# Nanobody variants against a PadR family regulator

An arginine on a helix of the target, a PadR family transcriptional regulator, lies among aromatic and acidic side chains from all three CDR loops of the starting nanobody.

Target sequence: MANKKSYLGEFEHLVLLSVMHLGEDAYGVTVRRHLKNTIDRDVSIGALYSTVERLEKKGLITSKKGEAKAERGGKAKRYFKLTSDGITNLKYTKDKLELMWEKLPDFFSMGAC

Starting nanobody: DVQLVESGGGLVQAGGSLRLSCAASGFTSDDAGQYWGRQAPGKGREWVSDIWEITGRKYYASSVKGRFTISRDNAKNTLYLQMNNLKPEDTALYYCVKEIAIDEFTVTQVWGQGTQVTVSS

Computed backbone of the complex, before any changes:
Amino acid sequence: MANKKSYLGEFEHLVLLSVMHLGEDAYGVTVRRHLKNTIDRDVSIGALYSTVERLEKKGLITSKKGEAKAERGGKAKRYFKLTSDGITNLKYTKDKLELMWEKLPDFFSMGAC
Amino acid sequence: DVQLVESGGGLVQAGGSLRLSCAASGFTSDDAGQYWGRQAPGKGREWVSDIWEITGRKYYASSVKGRFTISRDNAKNTLYLQMNNLKPEDTALYYCVKEIAIDEFTVTQVWGQGTQVTVSS
Repeated sequence: MANKKSYLGEFEHLVLLSVMHLGEDAYGVTVRRHLKNTIDRDVSIGALYSTVERLEKKGLITSKKGEAKAERGGKAKRYFKLTSDGITNLKYTKDKLELMWEKLPDFFSMGAC
Repeated sequence: DVQLVESGGGLVQAGGSLRLSCAASGFTSDDAGQYWGRQAPGKGREWVSDIWEITGRKYYASSVKGRFTISRDNAKNTLYLQMNNLKPEDTALYYCVKEIAIDEFTVTQVWGQGTQVTVSS
């Protein structure tokens, strides 16, 4: 069932962005590394998975286990993917934030007498 | 059993170029990620660039974007960092890191010993 539009929390928004950036590489470890390296955001394992659970309940993300590597008994990973609702919500939020940034030109006029 | 060996560092004048290599040896998993970091003397470690394993997407710290290019040769198990228009503030020990998943939440890291890059003004 499609989620009704609701405002995303700041961290929910970052998680959706990270999953979108990572694509097929998106799982708990890579999302945490991406956020730390790109924007210096330290994210605990618990906070990430709590947020992923909320996003799943809202229908904005799904997850599935990828296949483990058979040669060494490799480790299965839980990969994240945005749903169509997740992508729509992300595009909507991006567009609104861009409008807010575009509407600031007069406040950046420094040095006027 | 994974080992990382960086090479290609050296002394170069500002504006110059260097190409760093990080050769991985031993048995590695396809699900390991790799990235470049650096550490200037007396300072903390700084992430420089990432290339993601499955998608191949490339990411850069703002301080190096447009000047550095990461690439990977899967046949040689080697990660590269092309560094152009080098500046004195790029002086650092450059190291690569490989992340090996322990489980779906946790990685262990393998570090190279690093290769020194010194940029003279």

That residue is target Arg33. Binder Tyr35 and Trp52 lie against it, while binder Asp50 and Glu99 form salt bridges with it. Numbering is sequential along each chain and follows no antibody scheme. Every structure and outcome here is computed, with nothing measured at the bench. Each mutant is compared with the parent, the best design so far.

## Ile54 to Asp

In CDR2, Ile54 rests against target Glu24 and Asp25, and its backbone hydrogen-bonds to Asp25. The predicted outcome of replacing it with aspartate is a large loss of binding. No reliable pose emerges, plausibly because a carboxylate packs poorly and is repelled by this acidic loop.

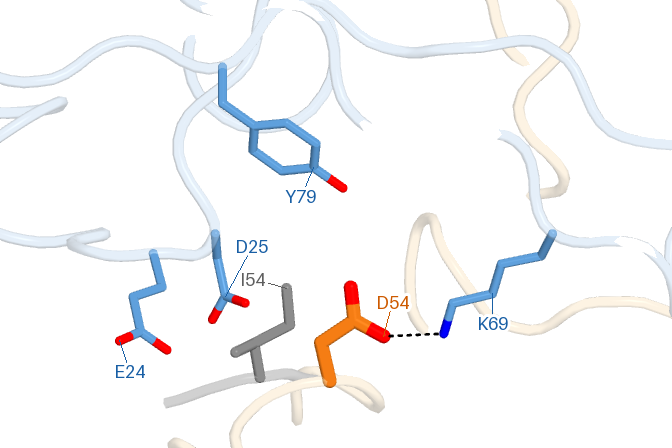
Ile54 to Asp, with the old side chain gray, the new one orange, and target residues including Glu24, Asp25 and Tyr79 blue. The close-ups each come from a single predicted structure, whose polar contacts are dashed; some don't hold up in repeat predictions, and the text doesn't count them.

## Asp50 to Pro

Asp50, in CDR2, pairs with target Arg33 and hydrogen-bonds to target Asn37. Introduced here, proline severely compromises predicted affinity. The binder's placement becomes uncertain, and proline may distort the local backbone.

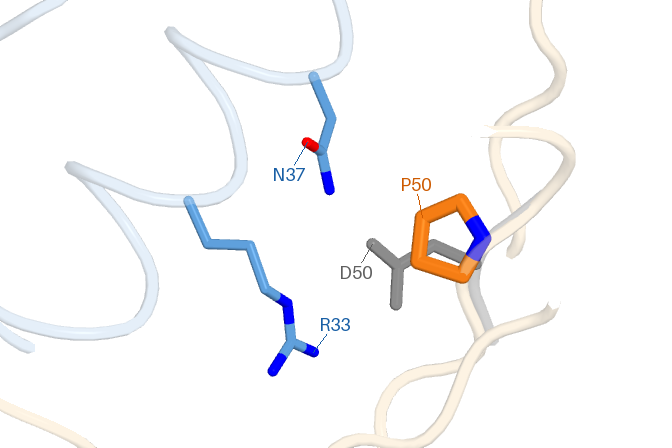
Asp50 to Pro, laid onto the parent's pose beside target Arg33 and Asn37.

## Asp50 to Val

Valine replaces the same partner of target Arg33 and Asn37. With it, the binder is expected to bind less avidly. No dependable pose shows why, though a branched, nonpolar side chain may crowd its neighbours.

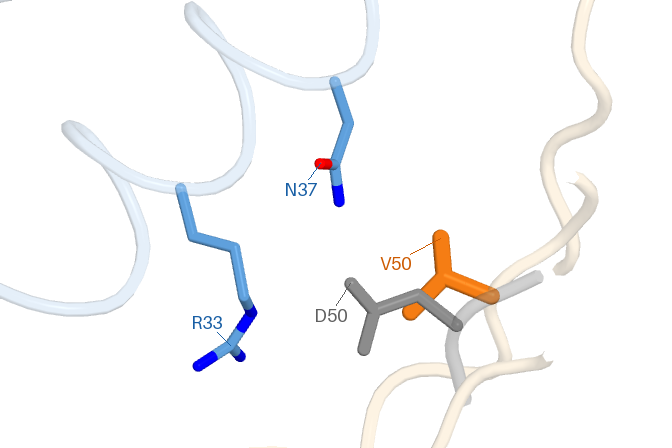
Asp50 to Val, with target Arg33 and Asn37.

## Ile54 to His

Histidine takes the isoleucine's place against target Glu24 and Asp25. The replacement is about neutral for predicted affinity, so the parent stays. His54 keeps both the packing and the backbone hydrogen bond, suggesting that its ring can stand in for isoleucine. Elsewhere, CDR3 gains contacts while binder Asp50 loses its bond to target Asn37.

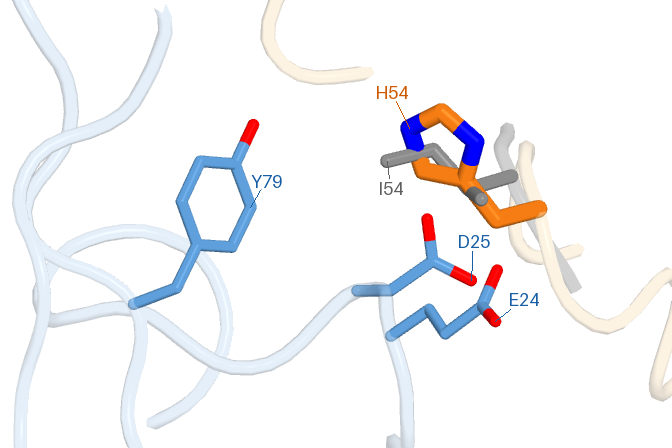
Ile54 to His, with target Glu24, Asp25 and Tyr79.

## Ile54 to Asn

Asparagine puts a small amide where isoleucine meets target Glu24 and Asp25. The computed outcome is a steep loss of binding, with no trustworthy pose. Asparagine is uncharged, so lost packing may matter here even without repulsion.

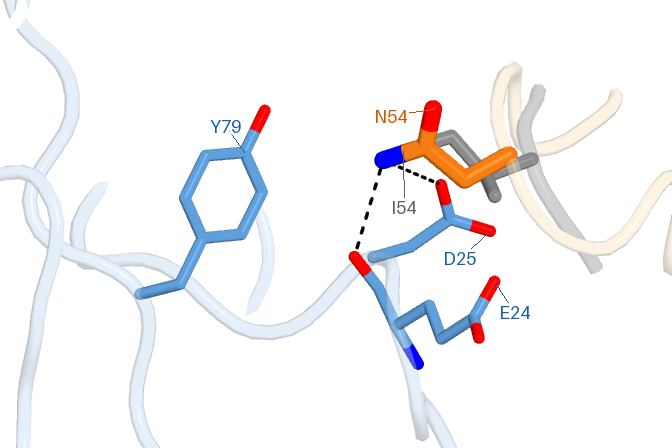
Ile54 to Asn, with target Glu24, Asp25 and Tyr79.

## Tyr35 to Asp

Tyr35, in CDR1, lies against target Arg33. Aspartate at this position gives a much lower modelled affinity, and the complex cannot be placed with confidence. An opposite charge apparently cannot replace the broad surface that a ring offers arginine.

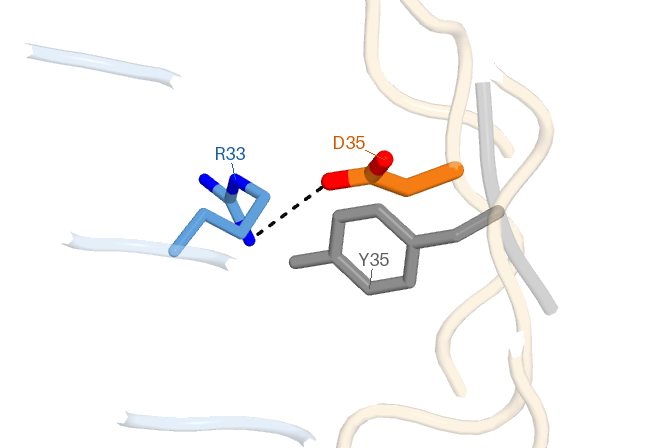
Tyr35 to Asp, with target Arg33.

## Gly33 to Arg

The binder's Gly33, in CDR1, only grazes the target's Arg33. With arginine replacing the glycine, the binder is predicted to bind far less avidly. The pose is unresolved, but added bulk and like charges in close quarters are plausible causes.

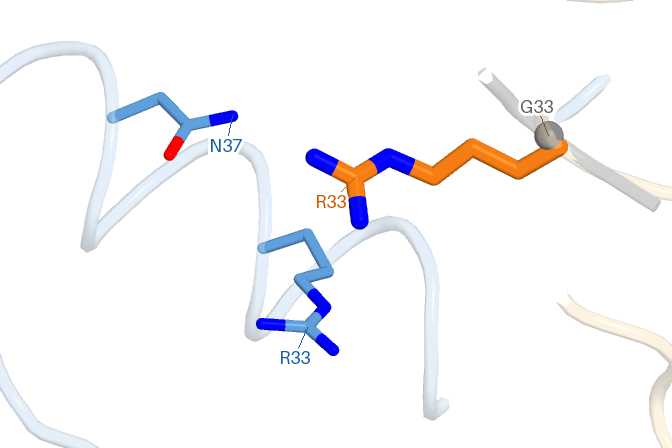
Binder Gly33 to Arg, with target Arg33 and Asn37.

## Phe105 to Met

Phe105, in CDR3, sits against target Ile45 and Tyr49. The methionine replacement is roughly neutral for computed affinity and is not kept. Met105 reaches the same pair, so this hydrophobic patch seems not to require a ring. Binder Asp31 gains a backbone hydrogen bond to target Lys77, while binder Tyr59 loses a bond to target His21.

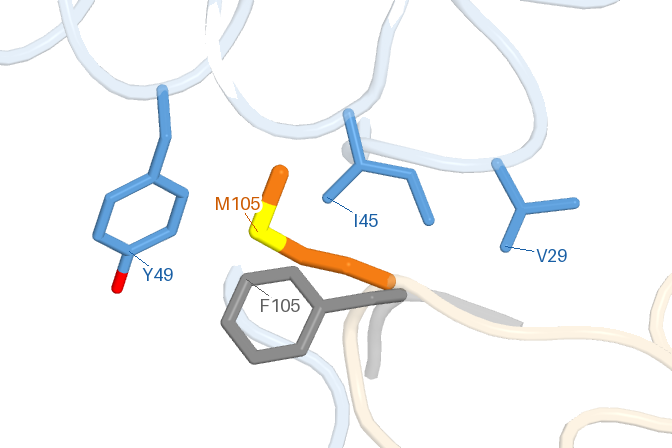
Phe105 to Met, with target Val29, Ile45 and Tyr49.

## Tyr35 to Thr

Threonine keeps a hydroxyl but removes the ring that meets target Arg33. The predicted outcome is a loss of binding. Thr35 hardly reaches the arginine, which probably explains the cost. Binder Asp31 gains a salt bridge with target Arg72, and binder Tyr59 loses a hydrogen bond to target His21.

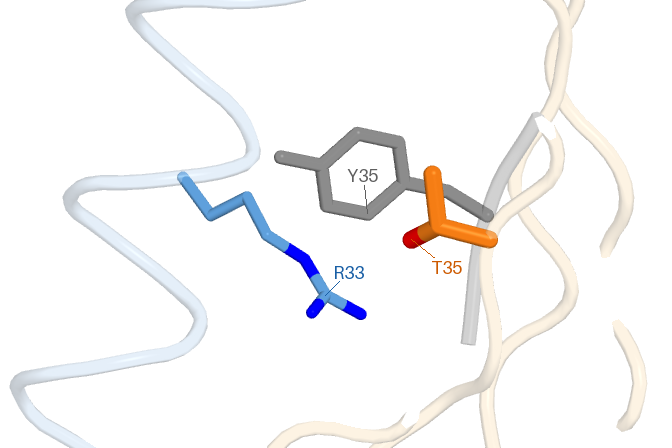
Tyr35 to Thr, with target Arg33.

## Tyr35 to Arg

This mutant exchanges the ring beside target Arg33 for a long, positive side chain. Its predicted affinity is badly compromised. No convincing pose forms, perhaps because repulsion compounds the loss of aromatic packing.

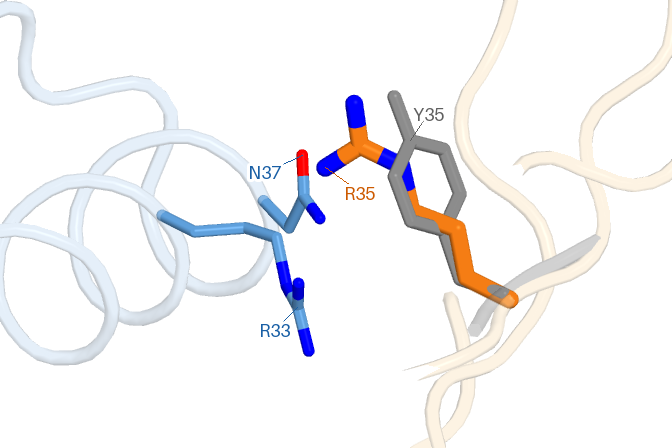
Tyr35 to Arg, laid onto the parent's pose beside target Arg33 and Asn37.

## Glu104 to Asp

Glu104, in CDR3, hydrogen-bonds to the backbone of target Arg78. With the shorter aspartate, the binder is expected to bind more avidly, and this mutant becomes the parent. Asp104 keeps that bond, nestles against target Lys77 and Arg78, and adds a backbone-to-backbone hydrogen bond with target Val29. The shorter reach probably draws the loop closer.

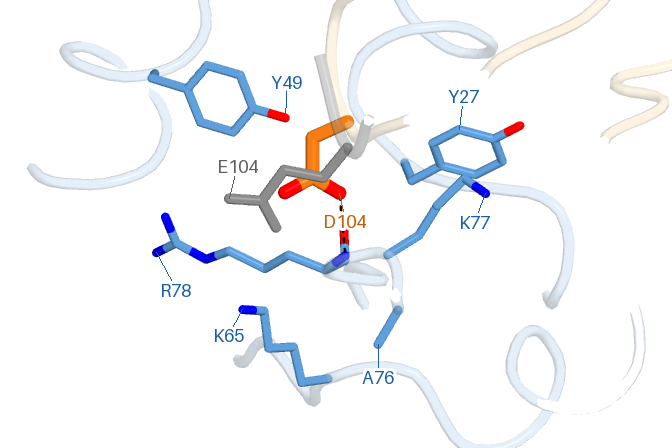
Glu104 to Asp, with target residues including Lys65, Lys77 and Arg78.

## Asp50 to Gly

In the new parent, Asp50 still forms its salt bridge with target Arg33. The glycine replacement greatly enhances predicted affinity and is carried forward. Gly50 makes no lasting target contact, and binder Ala32 loses a backbone bond to that arginine. However, binder Tyr59 now lies against target His34 and Asn37 and hydrogen-bonds to the latter. Removing the side chain may let the tyrosine settle onto the helix, using room that proline and valine would not leave.

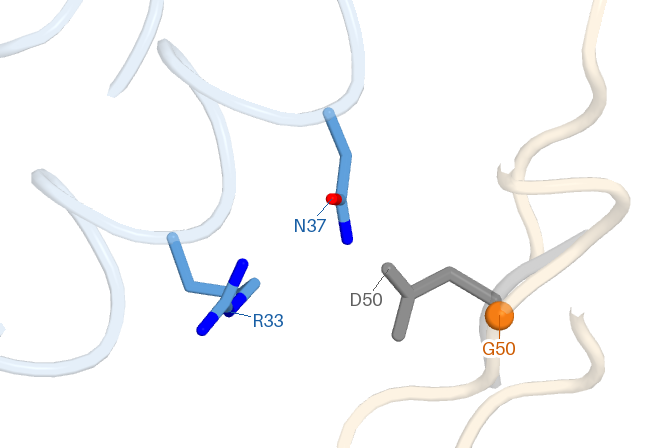
Asp50 to Gly, with target Arg33 and Asn37.

## Tyr59 to His

Histidine replaces the CDR2 tyrosine that now meets target His34 and Asn37. The modelled outcome is a large loss of binding. His59 holds no stable contact with the target, likely because the smaller ring falls short of the helix.

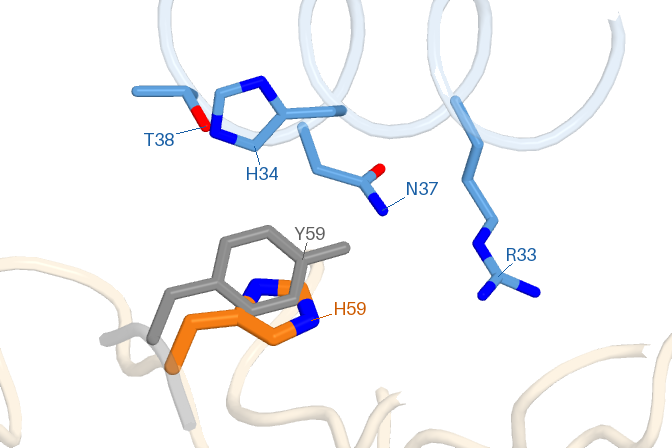
Tyr59 to His, with target Arg33, His34, Asn37 and Thr38.

## Ile54 to Gln

In this parent, Ile54 touches target Tyr79 as well as Glu24 and Asp25. Introduced here, glutamine sharply lowers predicted affinity. Gln54 keeps the Asp25 contacts and hydrogen-bonds to Tyr79, but no longer packs against Glu24 or Tyr79. Binder Glu53 and Arg57 lose hydrogen bonds to target Asp25 and Met20, respectively. A new polar bond seems poor compensation for packing that steadies CDR2.

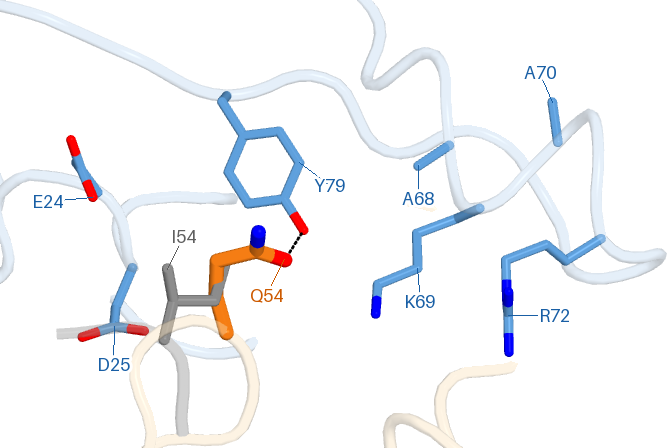
Ile54 to Gln, with target residues including Glu24, Asp25 and Tyr79.

## Asp104 to Val

Asp104 rests against target Lys77 and Arg78 and bonds to the latter's backbone. With valine, the binder is predicted to bind much less avidly. Its pose is uncertain, and valine's inability to make that side-chain hydrogen bond is a likely cause.

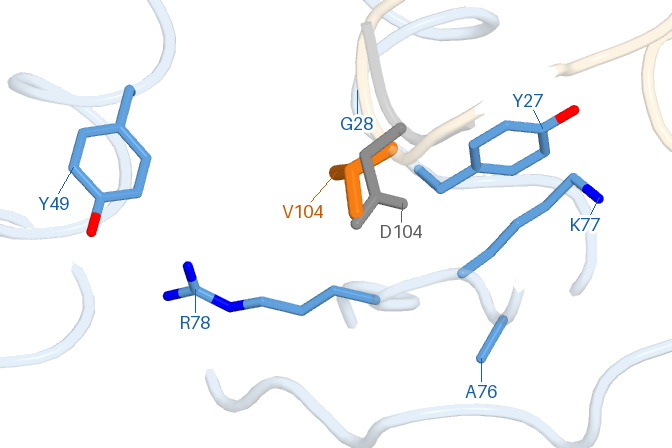
Asp104 to Val, with target residues including Tyr27, Lys77 and Arg78.

## Val107 to Gly

Val107, in CDR3, leans on target Val29. The glycine replacement enhances computed affinity and is kept. Gly107 scarcely reaches Val29, but binder Trp47 and Tyr59 now meet target Thr38, and binder Asp30 hydrogen-bonds to the backbone of target Lys75. Binder Ile54 loses its packing with target Glu24, and binder Ala101 its backbone bond to target Lys77. The binder may be reseating itself, though the contacts do not clearly explain the gain.

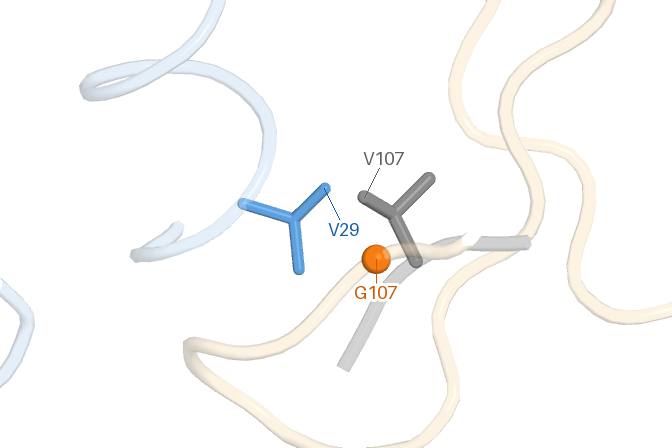
Val107 to Gly, with target Val29.

## The resulting design and the target's preferences

The best design combines Glu104 to Asp, Asp50 to Gly and Val107 to Gly. It ranks far above the start, and its interface is predicted with confidence.

Final nanobody: DVQLVESGGGLVQAGGSLRLSCAASGFTSDDAGQYWGRQAPGKGREWVSGIWEITGRKYYASSVKGRFTISRDNAKNTLYLQMNNLKPEDTALYYCVKEIAIDDFTGTQVWGQGTQVTVSS

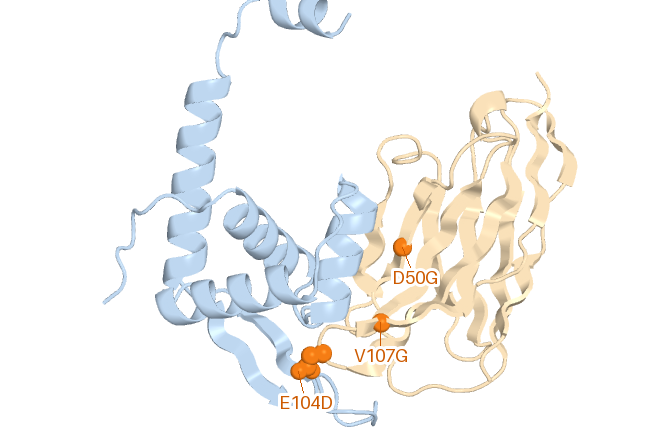
The whole final complex, with the target pale blue, the binder pale orange, and side chains that differ from the start as orange spheres.

The predictions favor aromatic packing around target Arg33. Binder Tyr35 outperforms aspartate, threonine and arginine, while Trp52 and the salt-bridging Glu99, both untested, complete the enclosure. Nearby, they favor glycine at binder position 50, even at the cost of a salt bridge, and tyrosine at 59 to reach the target helix.

Against the target's acidic loop, binder position 54 does best with a side chain that preserves packing, either isoleucine or histidine. In CDR3, the predictions favor a short acid at 104 to engage the backbone of target Arg78, phenylalanine or methionine at 105 for target Ile45 and Tyr49, and glycine at 107.

The binder choices predicted to weaken binding, and so best avoided, are arginine at 33, loss of the ring at 35, proline or valine at 50, aspartate or an amide at 54, histidine at 59, and valine at 104.